The binding site on this target, a cupin domain-containing protein, poses a mixed chemical problem. Its strands present a broad patch of aliphatic and aromatic side chains to be covered, while backbone groups, histidines and arginines around that patch need polar partners or access to water.

Target sequence: MSNIQNPAAVLTRSIEAEVLSASGVTLLADVPDTNGHLTSHRSIFKPGKEGAPPHLHHEAAELFFVLDGSLRVLTGDNITTLEPGDFLVVPPNTPHAFEAAGDHDTEVLFVLTHAKPRFGYYRLLESVYRGETDPAELGRTSDRYDNHYVESPTWQNR

Starting minibinder, 87 residues: MELELDREFDSLGNGWVFRSERGFVLVFPERVDEDEELYAVLARYKGDLLFRIYEVESEEDLEEIKENAREIAEELLEELKEEARER

In silico complex, binder last:
């Protein structure tokens, strides 16, 4: 039998999770909830709608697990399409962007490791989607959320 | 319900994706700083999430996680399924 003791677990029930309906984000666990280790959320991407523009994180790795649909993803200077069940790890300092690839809604589970608290970013994003906050605020808070927008000719020319 | 190994990955160090009909478990390294490595185990079942962190303090700990990744994943998923039934 393993010598490793089972540490305390962190449970988030989906029915109790905060839903940000304008942006399509469901918040699962944030860094304070996980003793500083990770943050997690789900996102729904609509066909033909913009997704996440090119950006990177200096500290966090971002893990993508496709739950449904198809996701087009920029990683560095490469674009690939992920299908349900596909899993992608984007290391720190690696540009990435993503959007629905097919003609179905696409749902993705995200986990960011070694991240700053991030629920505030998604709540800010929600307020932008609702027309309540200037989109420029996303750029002004880049250091707060470790969320740094970049240019990608590869993504622009897709 | 039996978890099947779906894939191994190496982008952050050794990691595993285990899958079943209704859920999956991710087992992956999580780095705290340059001298400390942890392993995260994250189970998802019916939309619910259960997360656990294992501290790696020796090569023996690391080898144990790697050799028992499937058992660790199955244990966490079973715990999550038990929590789901209590709803």
């Amino acid at each position: 039998m393993s010598n490793i003791q089972n540490p305390a677990a962190v449970l988030t029930r989906s029915i109790e999770a905060e839903v940000l309906s304008a942006s399509g984000v469901t918040l699962l666990a944030d860094v304070p909830d996980t003793n500083g280790h990770l943050t997690s959320h789900r996102s729904i991407f609509k066909p033909g709608k913009e997704g996440a523009p090119p950006h990177l994180h200096h500290e966090a790795a971002e893990l993508f697990f496709v739950l449904d649909g198809s996701l087009r993803v920029l990683t560095g200077d490469n674009i690939t399409t992920l299908e349900p069940g596909d899993f992608l790890v984007v290391p720190p300092n690696t540009p990435h962007a993503f959007e629905a690839a097919g003609d179905h809604d696409t749902e993705v589970l995200f986990v960011l490791t070694h991240a700053k608290p991030r629920f505030g970013y998604y709540r800010l994003l929600e307020s932008v989607y609702r027309g309540e906050t200037d989109p420029a605020e996303l750029g002004r808070t880049s250091d707060r959320y470790d969320n740094h927008y970049v240019e990608s000719p590869t993504w622009q020319n897709r | 319900m039996e978890l099947e190994l779906d894939r191994e990955f190496d982008s952050l160090g050794n990691g595993w994706v285990f899958r079943s009909e209704r859920g999956f478990v991710l087992v992956f390294p999580e780095r705290v700083d340059e001298d400390e490595e942890l392993y995260a185990v994250l189970a998802r079942y019916k939309g619910d999430l259960l997360f656990r962190i294992y501290e790696v303090e020796s090569e023996e700990d690391l080898e144990e996680i790697k050799e028992n990744a499937r058992e660790i994943a199955e244990e966490l998923l079973e715990e999550l399924k038990e929590e789901a039934r209590e709803r």

All structures were modelled, and each verdict on whether binding rose, fell or held came from computation rather than measurement.

At the start, binder F9, V17, F24, L26 and F28 covered the patch around target L63, F65, F87 and V89. The binder's fifth strand paired with the backbone of target V10 and T12. Each step was made on the baseline, the best design up to that point, and compared with it.

## Step 1: F51M/E71D

F51M/E71D was predicted to bind more weakly than the starting design and was dropped. Binder F51, in the fifth strand, had shared a backbone hydrogen bond with target V10 and rested against V10, T34 and L38. Binder E71, in the helix, had no consistent partner. The variant could not be placed reliably, so neither the flexible methionine nor the shorter acid could be singled out as the cause.

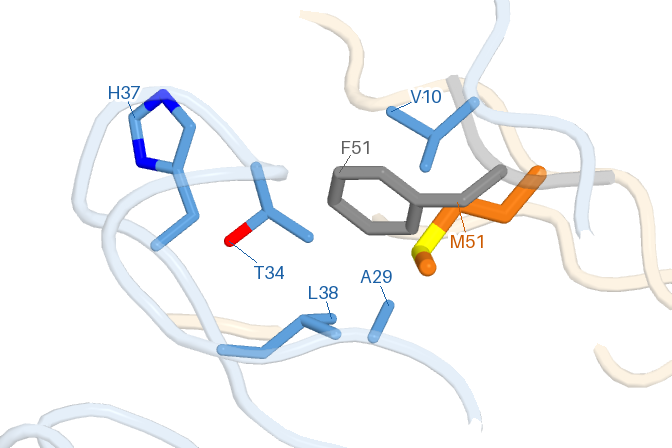
F51M near target V10, T34 and L38, with the old side chain in gray, the new one in orange and target residues in blue. The close-ups each come from a single predicted structure, whose polar contacts are dashed; some don't hold up in repeat predictions, and the text doesn't count them.

## Step 2: E30L/L50Y

E30L/L50Y was predicted to impair binding severely, leaving the baseline unchanged. Binder E30, in the third strand, had touched target H37 and T113 and hydrogen-bonded to the backbone of H114. Binder L50, in the fifth, had lain against target A9 and L11. No dependable pose emerged. A leucine side chain cannot make glutamate's hydrogen bond, and tyrosine may have been too bulky at position 50, so either swap could have contributed.

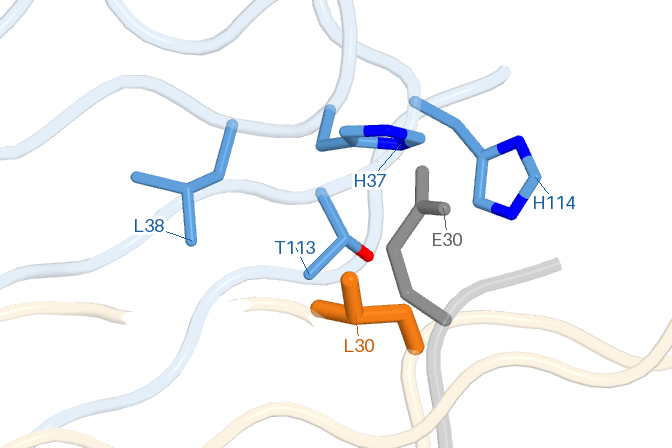
E30L beside target H37, T113 and H114.

## Step 3: E64N

E64N was predicted to be harmless but offered no gain, and it was not kept. The glutamate, on the binder's helix, had leaned on target N3 and I4, whereas the shorter asparagine only grazed M1. Binder Y54 also lost contact with target P7. These contacts near the target's N-terminus apparently counted for little.

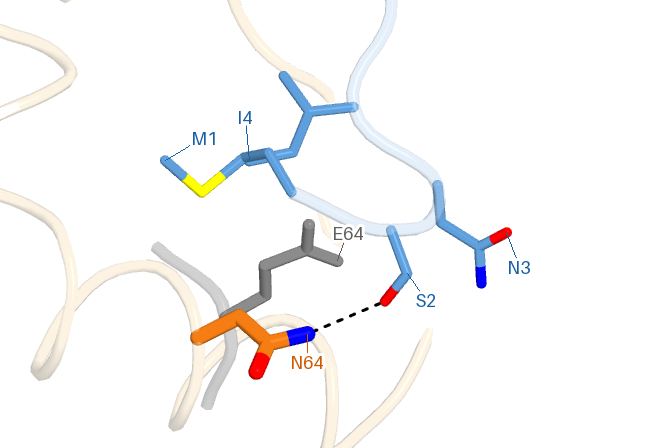
E64N with target M1, N3 and I4.

## Step 4: F51V/E83L

F51V/E83L was predicted to bind much more tightly and became the baseline. Binder V51 kept the backbone bond to target V10 while giving up the ring's packing. On the helix, L83 preserved contact with target L11 and a backbone hydrogen bond to R13, but lost the salt bridge to that arginine. Binder L49 newly reached target L28.

Losing contacts is not an obvious route to a large gain. Small, strand-favoring valine may have let the paired strands settle together, or leucine may have been a better neighbor for nonpolar L11.

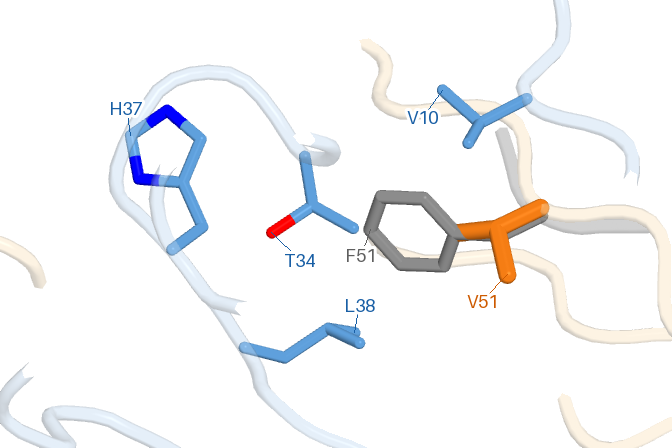
F51V facing target V10, T34 and L38.

## Step 5: V51W/Y54T

V51W/Y54T was far less likely to bind, by the model, and was set aside. Both swaps fell in the binder's fifth strand, where V51 had paired with target V10, and Y54 had contacted target I4 and P7 and hydrogen-bonded to N6. The new pose was too uncertain to read. Crowding by tryptophan was plausible, although removing the tyrosine could also have mattered.

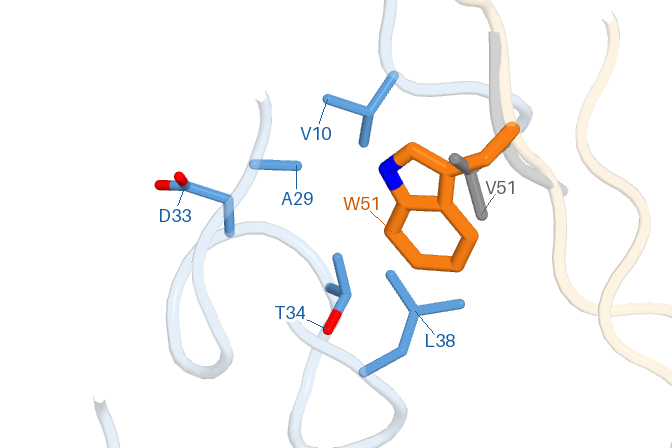
V51W among target V10, A29, T34 and L38.

## Step 6: F28Y/L83D

By the score, F28Y/L83D was greatly inferior, and the baseline stood. Binder F28, in the third strand, had sat against target L38, L63 and T113, and binder L83 against target L11. The model found no convincing arrangement for the variant. Both swaps brought polar groups to largely nonpolar contacts, where shedding water from a hydroxyl or carboxylate could be costly.

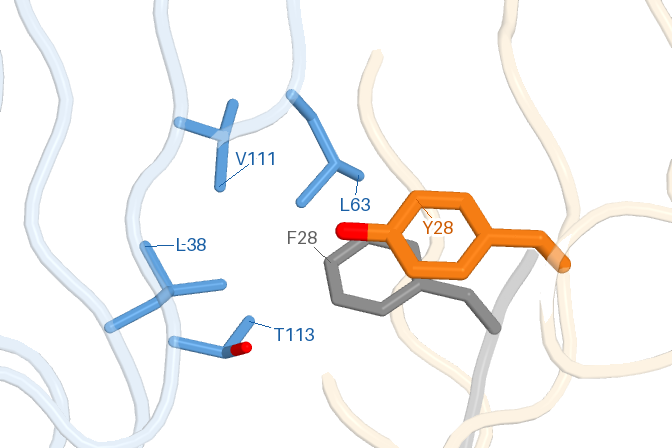
F28Y with target L38, L63, V111 and T113.

## Step 7: R7S/V51L

R7S/V51L was predicted to bind far more weakly and was discarded. In the binder's first strand, R7 had rested on target F87, while serine found no lasting contact. Binder L51 held the backbone bond to target V10 and added packing against T34 and L38. However, binder E30 lost its bond to target H114 and L83 left target L11, even as binder R31 gained contact with H114. The larger residue at 51 may have shifted the binder, but uncovering F87 was another possible cause.

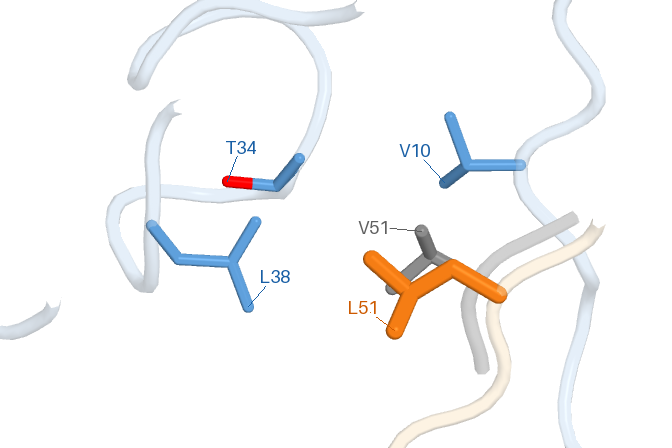
V51L next to target V10, T34 and L38.

## Step 8: L42Q/E64R

L42Q/E64R was predicted to be very harmful and went no further. Binder L42, in the fourth strand, had lightly brushed target L109 and V111, and binder E64 had touched target I4. With no trustworthy pose, the explanation stayed tentative: glutamine may have suited its nonpolar neighbors poorly. Position 64 had tolerated asparagine, but that did not clear a long, positive arginine.

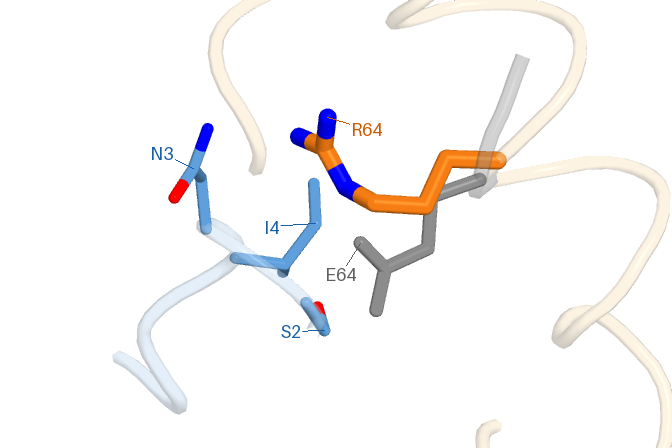
E64R, laid onto the earlier design's pose, near target S2, N3 and I4.

## Step 9: L38Y

The single swap L38Y was predicted to improve binding and was carried forward. This fourth-strand binder position contacted target H37 both before and after. Since the partner stayed the same, the gain may have reflected a flat aromatic ring fitting the histidine better than branched leucine did.

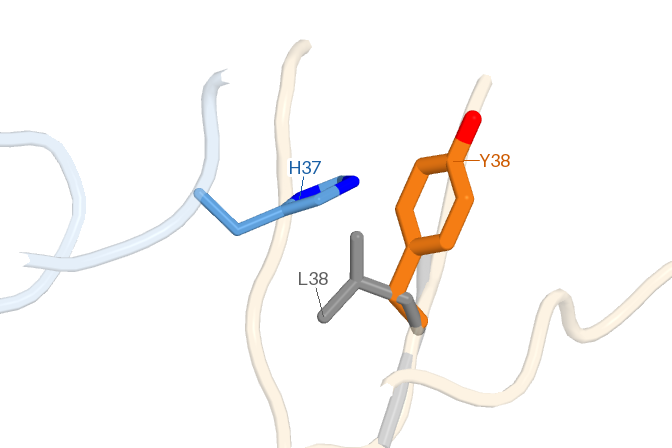
Binder L38Y beside target H37.

## Step 10: S11E/E30T

S11E/E30T was superior by the score and became the new baseline. In a binder loop, E11 lay more fully against target V89 than serine had. Binder E30 had hydrogen-bonded to target H37 and the backbone of H114; T30 instead bonded to the backbone of H37 and to T113, while still packing against H37.

Elsewhere, binder L12, V32 and R44 gained contacts with target L63, H37 and L109, respectively. A short polar residue at 30 may have allowed a closer fit, though its effect was not separated from that of S11E.

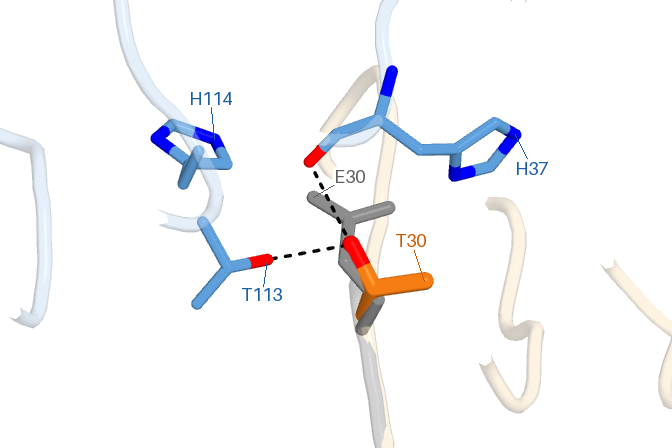
E30T with target H37, T113 and H114.

## Step 11: L50R

L50R made the design much less likely to bind, by the model, and was rejected. The binder's leucine had covered target A9 and L11, between the backbone bonds joining the two proteins' strands. Although the variant had no reliable pose, this lone swap suggested that a long, charged side chain was a poor match for that nonpolar spot.

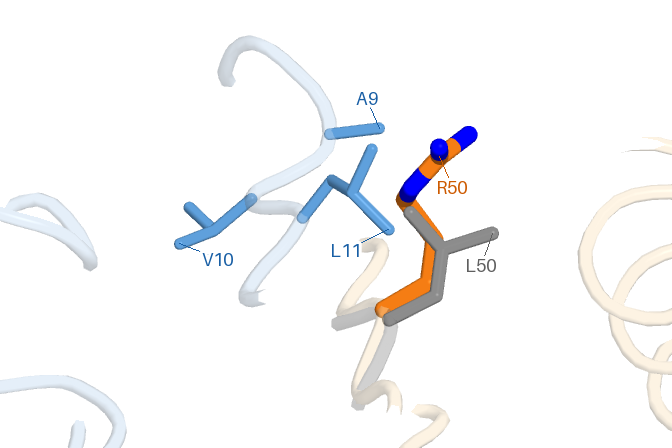
L50R, overlaid on the earlier design's pose, with target A9, V10 and L11.

## Step 12: E57D

With E57D, predicted binding was essentially unchanged, and the baseline was retained. This binder loop residue went from skimming target N3 to skimming S2, and binder Y54 picked up target M1. Shortening an acid at the fringe seemed to matter little.

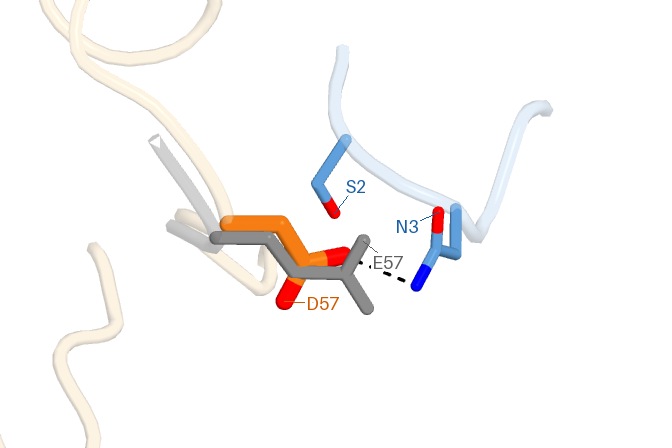
E57D near target S2 and N3.

## Step 13: R31K/K46E

R31K/K46E came out about level by the score, so neither loop swap was adopted. Binder K31 rested on target H114 as arginine had, and binder position 46 stayed in marginal contact with target S14. The first swap conserved charge, and the second probably reversed it too far out to have much effect.

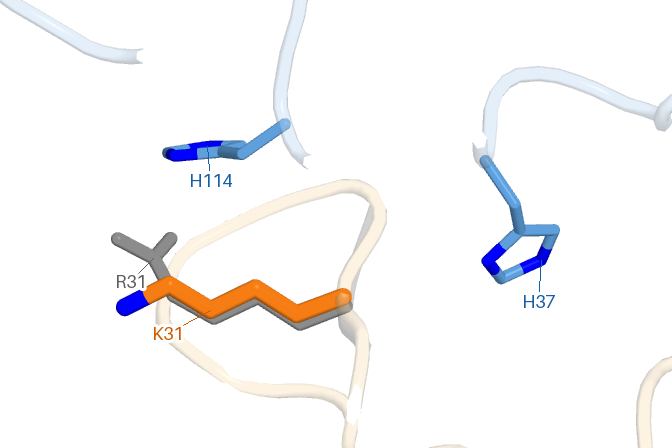
R31K alongside target H37 and H114.

## Step 14: R19F/R52F

R19F/R52F was predicted to impair binding sharply and was not kept. In the binder's second strand, R19 had spanned target F65 and G85, but phenylalanine reached only F65. In the fifth, F52 pressed on target P7 and A9, which arginine had hardly reached.

Binder D48 gained a salt bridge to target R13, and binder I53 a backbone bond to target A8. Meanwhile, binder L12 lost target L63 and V89, and binder R44 lost target L109. Closer strand pairing may have come at the expense of the nonpolar patch, with neither swap separately accountable.

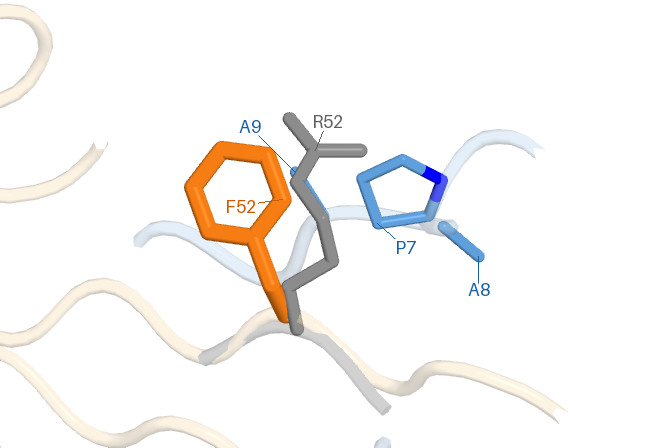
R52F against target P7, A8 and A9.

## Step 15: Y54R

Y54R was predicted to be neutral, and the baseline stayed. The binder's tyrosine by then only brushed target I4 and N6, and arginine made no persistent contact. Binder R44 also slipped off target L109. In this background, the tyrosine appeared dispensable.

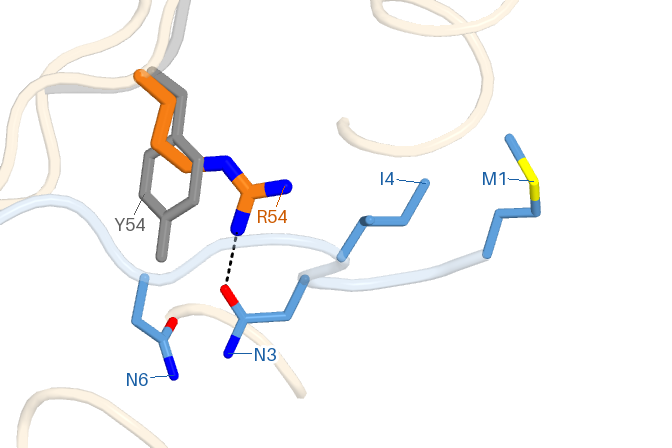
Y54R near target M1, I4 and N6.

## What this target wants

The best design of the series came from step 10. It carried S11E/E30T/L38Y/F51V/E83L and was predicted to bind much more tightly than the start, with a confidently modelled interface.

Final sequence: MELELDREFDELGNGWVFRSERGFVLVFPTRVDEDEEYYAVLARYKGDLLVRIYEVESEEDLEEIKENAREIAEELLEELKELARER

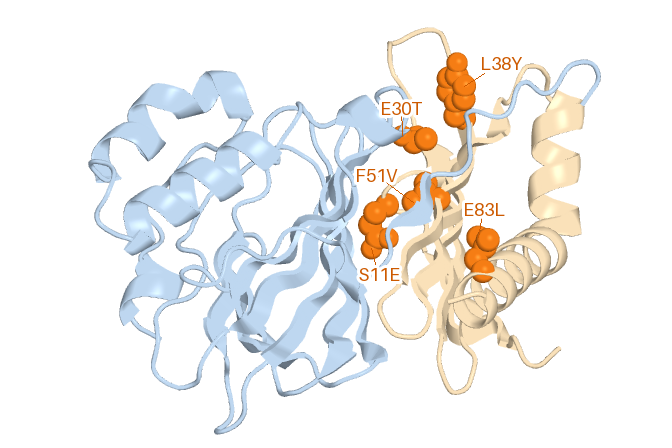
The final complex, with the target in pale blue, the binder in pale orange and side chains that differ from the start as orange spheres.

The predictions favored a binder that paired one strand with the target and covered the nonpolar patch with its sheet. Binder L49 and V51 supplied the backbone bonds to target T12 and V10, with nonpolar L50 and L83 against target L11. Small, branched valine looked best at 51, although that position was never changed alone. Binder F9, L12, V17, F24, L26 and F28 provided the hydrophobic cover, a role inferred mostly from their contacts. Around target H37, the predictions favored an aromatic ring at binder position 38 and a short hydrogen-bonding residue at 30, the latter tested only together with E11.

The clearest thing to avoid was arginine at binder position 50. Paired swaps also argued, less directly, against larger residues at 51, added polarity at 28, 42 or 83, and replacing R7 or R19. Modest changes at 31, 57 and 64, and even charge changes at 46 and 54, left predicted binding about where it was.